Scientist: The target is a DUF1905 domain-containing protein from Actinomycetes: MAGTGRSTAAGTRFEFEAELWRWQARTDSWVFLALPEQVSDEIADLPLPPAGFGSVKVAVTLGGSRWSTSIFPDAGRRTYVLPVKAAVRRAEKVDVGDVVRVGVETLG

The starting design is a 69-residue minibinder with three helices: TNENGFEHKTRGMTLRQALRELEKWKQQLEAKLAAAKGSGDEMRADALEAALIMNRTTREYVERLLANQ

Computed backbone of the complex, before any changes:
Amino acid sequence: MAGTGRSTAAGTRFEFEAELWRWQARTDSWVFLALPEQVSDEIADLPLPPAGFGSVKVAVTLGGSRWSTSIFPDAGRRTYVLPVKAAVRRAEKVDVGDVVRVGVETLG
Amino acid sequence: TNENGFEHKTRGMTLRQALRELEKWKQQLEAKLAAAKGSGDEMRADALEAALIMNRTTREYVERLLANQ
């Protein structure tokens, strides 16, 4: 039996490094990271039902933090972006400009 | 191809059609956010607020394309 036993659309996992950056918000600061283009292309090609305007539901690992969220197509480039809320950034002691190692698993 | 992810997801739409779909999506997100706040689901509310930011950012991009053409 070759390959992964979980090569269905749900449960596909990726690991990558990405830099945290800030988007301007009305009353809140939101911090995102971009998935690498290669990872983004692979996710876009998975046979997943699209949710809200092409978003994809994922489980995320970053250091000791694990949570579920959605990744969103960035309108200006060929990547998905992933929000990283302040509570996670505080727990993992990371901030804007840091490069972090991220695990993402598609949830379908 | 060098097609960005937004262009890929909106292939076959005019820019004005994309604005209409973004408004429809915004309204859905706002309704879900109100429900999440009413039930005290903070994690879901946070995710929906992030989605609203992406909706606004995408709309601003589409409006910029319309204005620059």

What is the site like?

Colleague: The target's strands present the aromatic W23, W30, F32 and F72, along with a stretch from R66 to T69. Its loops add F53, A75 and charged residues such as R26, D28 and K85. All structures and binding effects here are computed, not measured. Each round alters the parent, the best design so far, and only improvements carry forward.

Scientist: Is the I53->F variant an improvement over the starting design?

Colleague: Yes, a large predicted improvement, and it becomes the parent. The starting design cannot be placed reliably on the target. Now the binder's F53, on helix 3, nestles against target W23, A25, D28, S29, W30 and F32. A flat, nonpolar ring probably fills this aromatic pocket better than branched isoleucine.

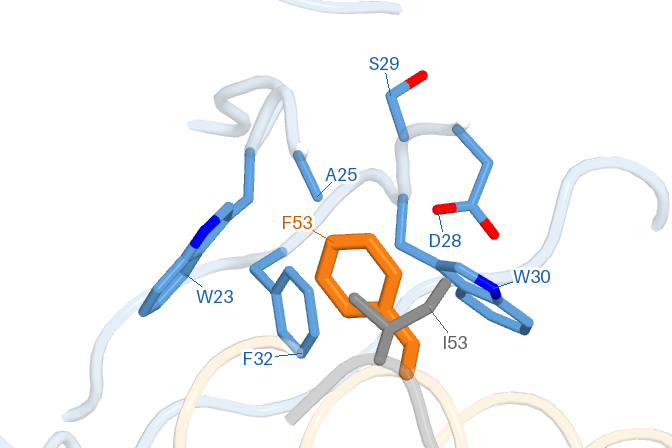
I53->F, with the old side chain gray, the new one orange, and target residues including W23, W30 and F32 blue. The close-ups each come from a single predicted structure, whose polar contacts are dashed; the text goes by what most predictions agree on, which may be fewer bonds.

Scientist: Tighter or looser binding after E21->R and L22->E together?

Colleague: Much looser, by prediction. Both original helix 2 residues rest against target F53, whereas the variant has no dependable placement. Putting a charge where leucine meets that ring may be costly, but the two changes cannot be judged separately.

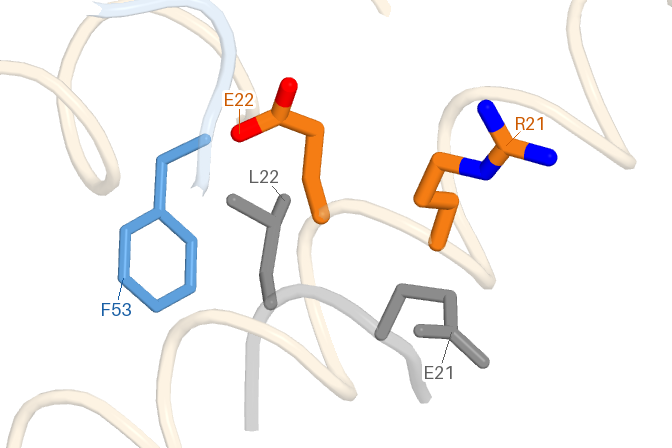
E21->R and L22->E beside target F53.

Scientist: Is the M43->E variant a stronger binder?

Colleague: Yes, it is predicted to be stronger, and it is kept. Methionine at this helix 3 position lies against target W67 and S68. Glutamate preserves both contacts and adds a hydrogen bond to the S68 backbone, which plausibly accounts for the gain.

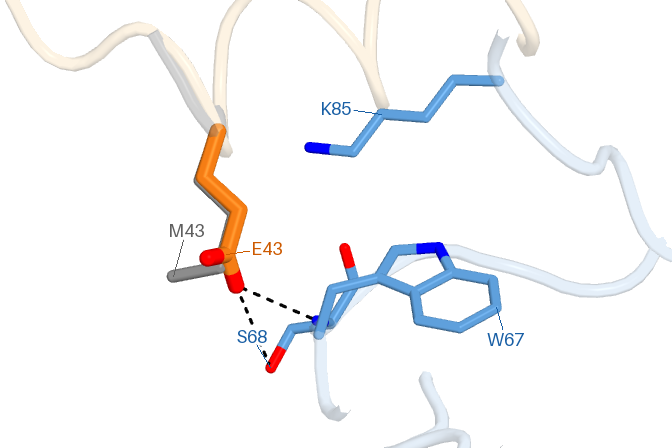
M43->E with target W67, S68 and K85.

Scientist: What does D46->E do to predicted binding?

Colleague: Decline. The aspartate on helix 3 both packs against target K85 and forms a salt bridge with it. Glutamate keeps only the bridge. Binder E49 now touches target W30, but binder E43 loses its bond to the target's S68 backbone. The extra length may nudge this part of the helix out of position.

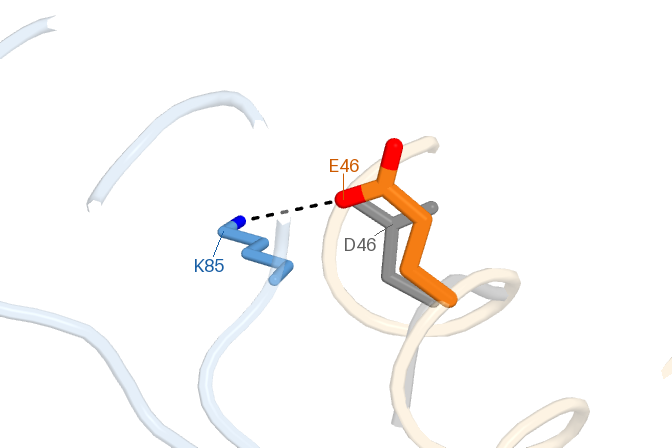
D46->E beside target K85.

Scientist: Does F53->Y in the binder improve on the parent?

Colleague: No, it's a big step backward in the predictions. Phenylalanine sits among target W23, W30, F32 and their neighbors, while tyrosine leaves no trustworthy picture of the complex. The only addition is a hydroxyl, so the pocket seems to tolerate a buried polar group poorly, or to lack room for it.

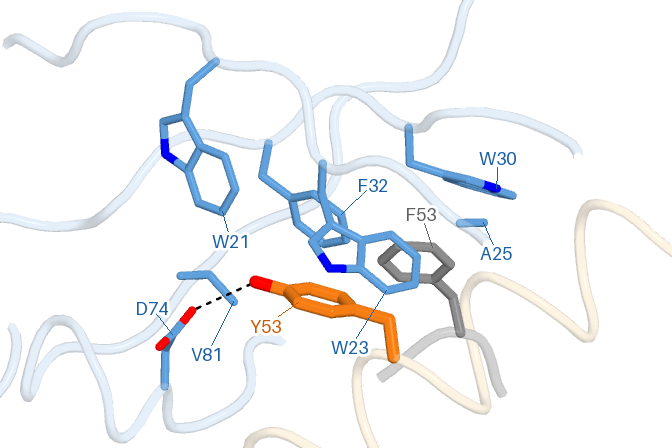
Binder F53->Y amid target residues including W21, W23, W30 and F32.

Scientist: Is binding tighter or looser with Y61->S?

Colleague: Neither, really, as modelled, so the parent stays. The helix 3 tyrosine touches target A75 and hydrogen-bonds to its backbone, while serine makes no lasting contact. Among other shifts, binder F6 trades target A75 for R78, T79 and Y80. Either the tyrosine contributes little or the rearrangement compensates.

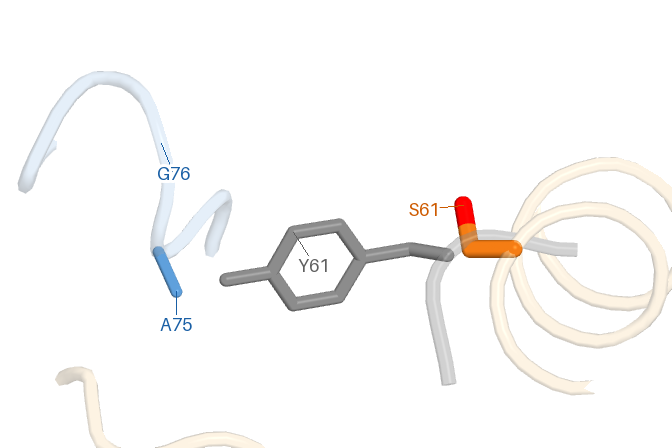
Y61->S near target A75 and G76.

Scientist: Does T58->Y make a stronger binder?

Colleague: Yes, stronger by prediction, and this is the new parent. Threonine on helix 3 only grazes target F53. Tyrosine reaches target A75 and hydrogen-bonds to the backbone of P73, so its length and hydroxyl both appear useful here. Target R26 also gains a backbone hydrogen bond with binder E60 and a salt bridge with binder E63.

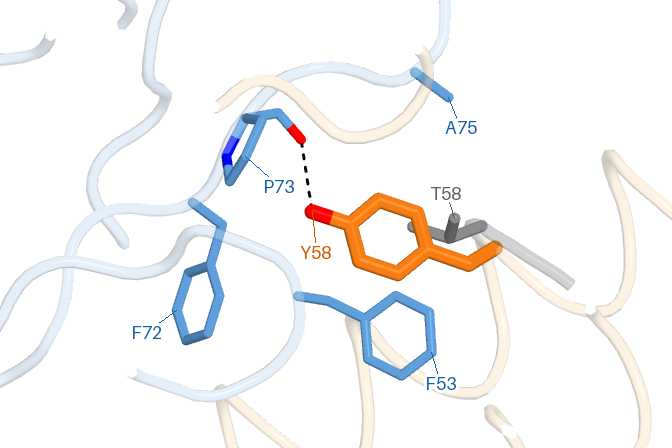
T58->Y with target F53, F72, P73 and A75.

Scientist: What verdict describes the expected effect of G5->D on binding?

Colleague: None. Glycine and aspartate alike only brush target P73 from helix 1. The salt bridge between binder E63 and target R26 disappears, which suggests that it is worth little.

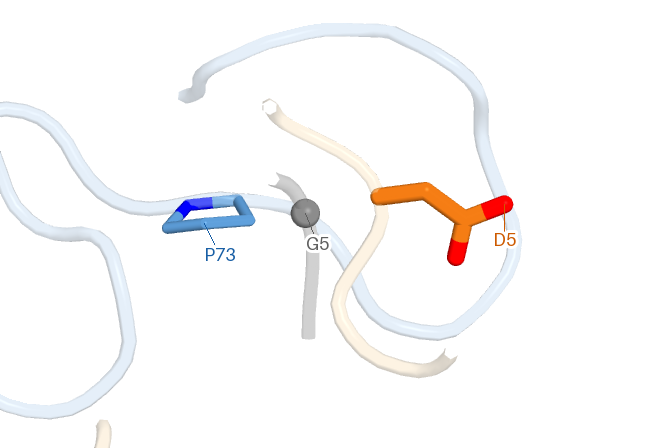
G5->D near target P73.

Scientist: Is E43->I an improvement over the parent?

Colleague: No, it's a predicted step backward. Glutamate lies against target W67 and S68, hydrogen-bonding to both the backbone and side chain of that serine. Isoleucine hardly reaches target S68 and K85. Neither it nor methionine matches glutamate, which supports a need for a good hydrogen-bond acceptor here.

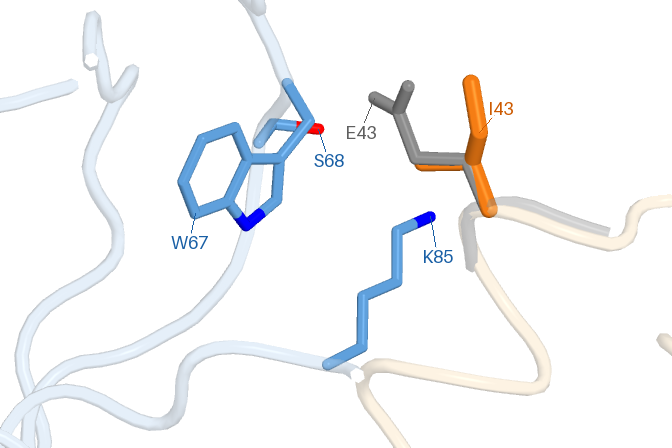
E43->I with target W67, S68 and K85.

Scientist: Tighter or looser after Y61->W?

Colleague: Neither, according to the predictions. Tyrosine rests on target A75, and tryptophan extends the contact to G76. With serine, tyrosine and tryptophan all faring alike, side-chain size seems to matter little at this position.

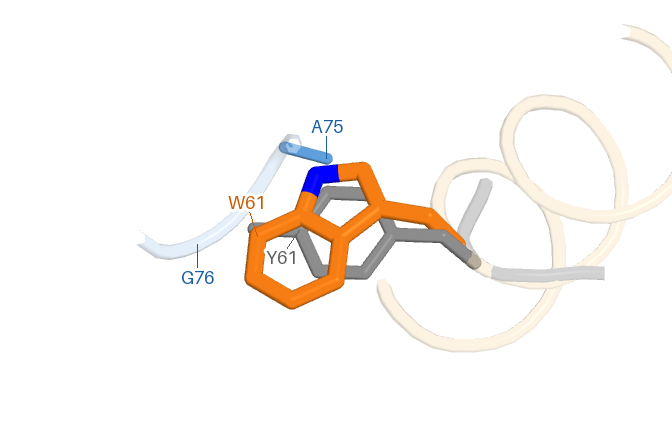
Y61->W beside target A75 and G76.

Scientist: Is the A50->M variant a stronger binder?

Colleague: No, it is predicted to be far weaker. Alanine on helix 3 fits against target W30 and P83. Methionine reaches F32 and F72 as well, but binder E43 loses its packing against target W67 and S68 and its backbone hydrogen bond. The larger side chain probably acts as a wedge, gaining local contacts while lifting the helix away nearby.

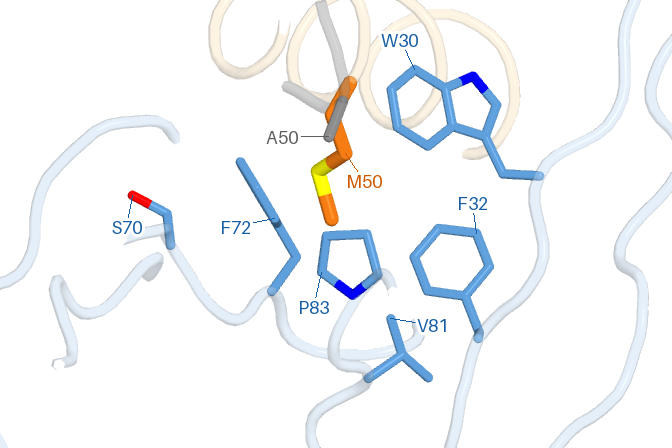
A50->M among target residues including W30, F32, F72 and P83.

Scientist: Give me a verdict on the computed binding consequence of K9->A with T57->V.

Colleague: Improvement. Both carry forward. Position 9 on helix 1 still touches target F53, and position 57 on helix 3 still touches target W23, while binder N4 gains a hydrogen bond to the target's A75 backbone. Each change puts a nonpolar side chain against an aromatic ring, which may make burial easier, but neither can be credited alone.

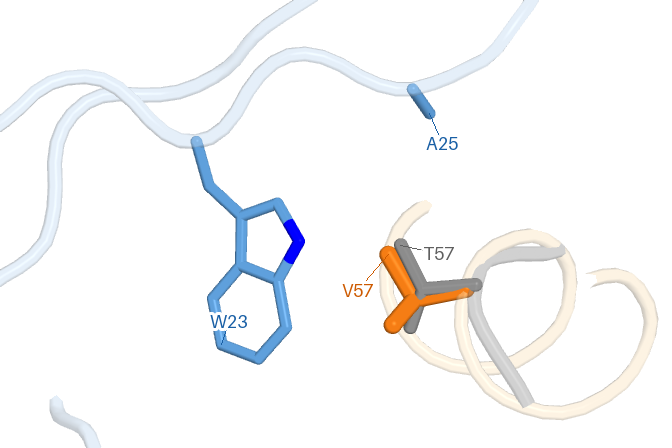
T57->V with target W23 and A25.

Scientist: Does T1->S improve on the parent?

Colleague: No, its predicted binding is on par. Threonine at the binder's tip just skims target R78, and serine has no consistent partner. There seems to be little to lose there.

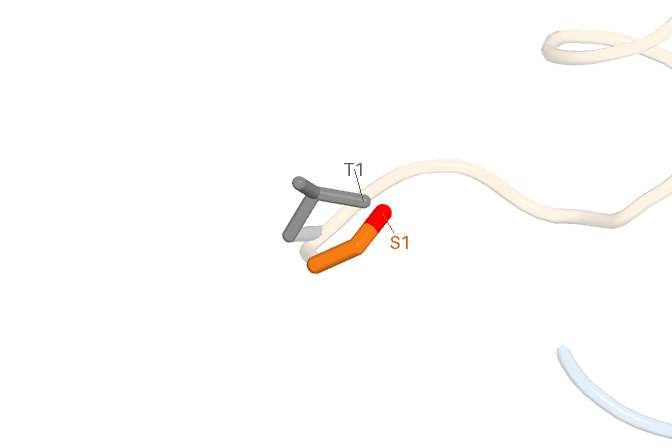
T1->S, with no target residue close enough to be drawn.

Scientist: Tighter or looser binding after W25->T plus D46->W?

Colleague: Looser, as computed. On helix 2, W25 spans target G52, F53 and F72, whereas threonine retains only F53. Tryptophan at 46 covers target W30, P83, V84 and K85 but gives up the salt bridge. Binder E60 also lets go of target R26. The new packing apparently fails to repay the losses, though either change could be responsible.

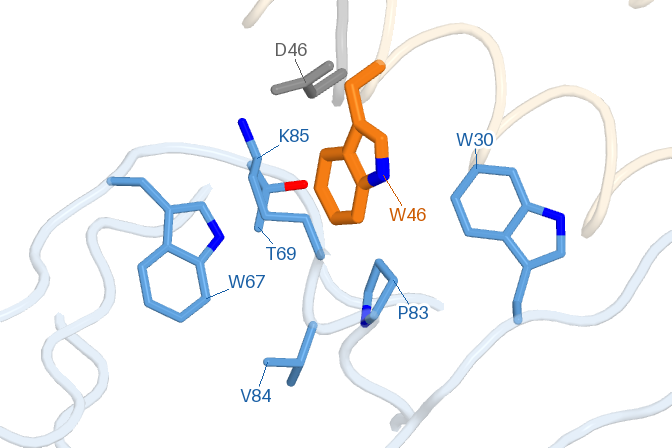
D46->W with target residues including W30, P83, V84 and K85.

Scientist: Do N4->D and A47->H together give a stronger binder?

Colleague: No, it is expected to bind about as well. Binder loop residue 4 moves its hydrogen bond from the backbone of target A75 to that of G76, and now touches G76 and R77 too. On helix 3, histidine keeps alanine's contact with target T69 and adds hydrogen bonds to S70. The contacts don't explain why these additions bring no gain.

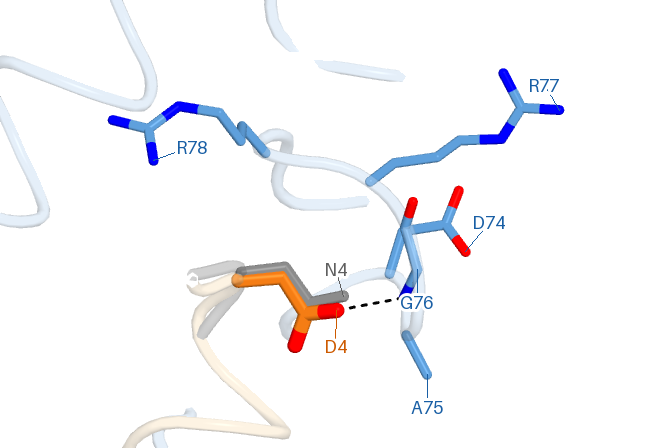
N4->D beside target residues D74 through R78.

Scientist: What is the modelled binding effect of N2->K?

Colleague: None. Asparagine, in the binder's opening loop, scarcely meets target R78. Lysine lies against it and forms a hydrogen bond through its own backbone. Contacts so near a chain end may be too mobile to count for much.

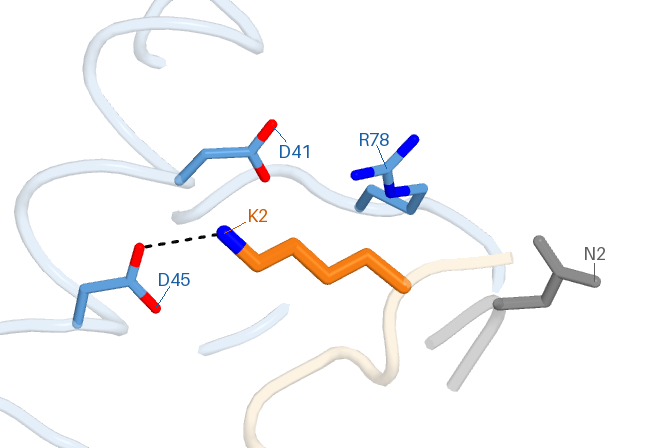
N2->K with target D41, D45 and R78.

Scientist: Is the E63->Q variant an improvement?

Colleague: No, it's on par in the predictions. Removing this helix 3 charge breaks the salt bridge to target R26, and binder E60 loses its bond to that residue's backbone. As with G5->D, the links to R26 look dispensable, perhaps because water readily replaces them.

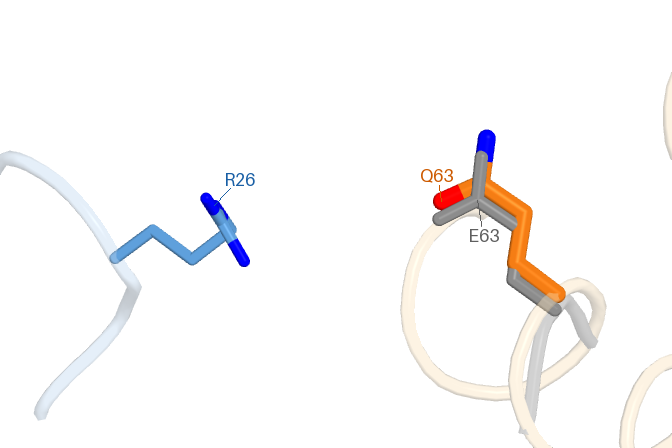
E63->Q near target R26.

Scientist: Tighter or looser with L22->Y?

Colleague: Looser, by prediction. Both side chains contact target F53 from helix 2. With tyrosine, however, binder F6 leaves target F53 and A75 for S40, R78 and T79, and binder N4 loses its bond to A75. The bulkier ring may crowd the cluster around target F53. The earlier pair containing L22->E is also consistent with a preference for leucine.

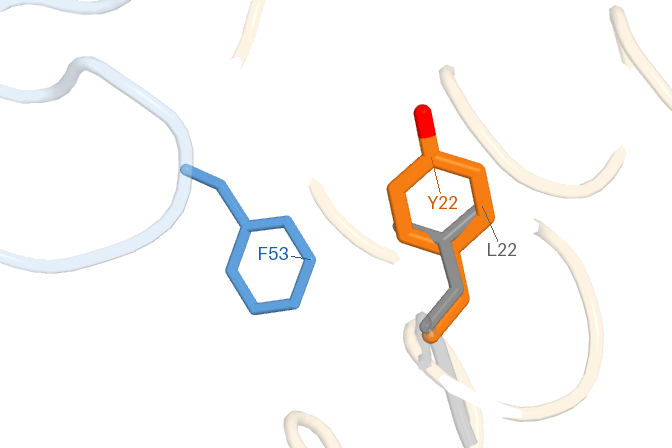
L22->Y beside target F53.

Scientist: Which design comes out best overall?

Colleague: The one carrying K9->A, M43->E, I53->F, T57->V and T58->Y. It has a confidently modelled interface and far better predicted binding than the start. Its sequence is: TNENGFEHATRGMTLRQALRELEKWKQQLEAKLAAAKGSGDEERADALEAALFMNRVYREYVERLLANQ

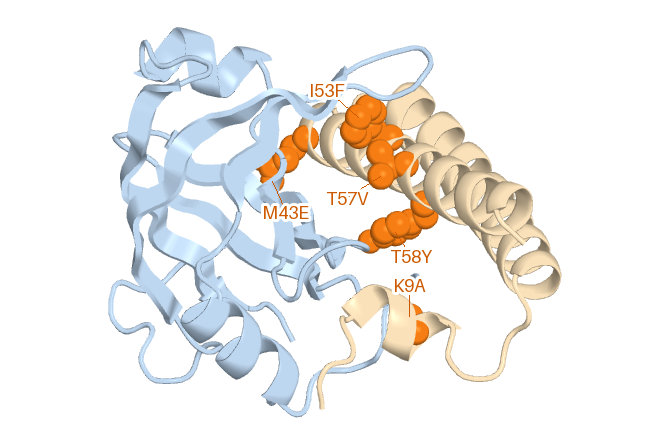
The whole final complex, with the target pale blue, the binder pale orange, and side chains that differ from the start as orange spheres.

Scientist: So what does this target want from a binder?

Colleague: The predictions favor a helix 3 that lies close against the target's aromatic strands. It needs phenylalanine at 53 for the pocket around target W23, W30 and F32, and a small alanine at 50. Binder M54 also packs into this surface, though no round tests it. Around that core, the preferred polar residues are glutamate at 43 for target S68, aspartate at 46 for target K85, and tyrosine at 58 for the target's P73 backbone.

The other helices surround target F53. There the favored design keeps L22 and W25 and has alanine at 9, whose benefit is seen only together with valine at 57.

The predictions argue against a hydroxyl on the binder's ring at 53, extra bulk at 50, longer side chains at 46, nonpolar residues at 43 and tyrosine at 22. The changes tried at binder positions 1, 2, 4, 5, 47, 61 and 63 make little difference, so added contacts there appear to matter less than a close fit at the core.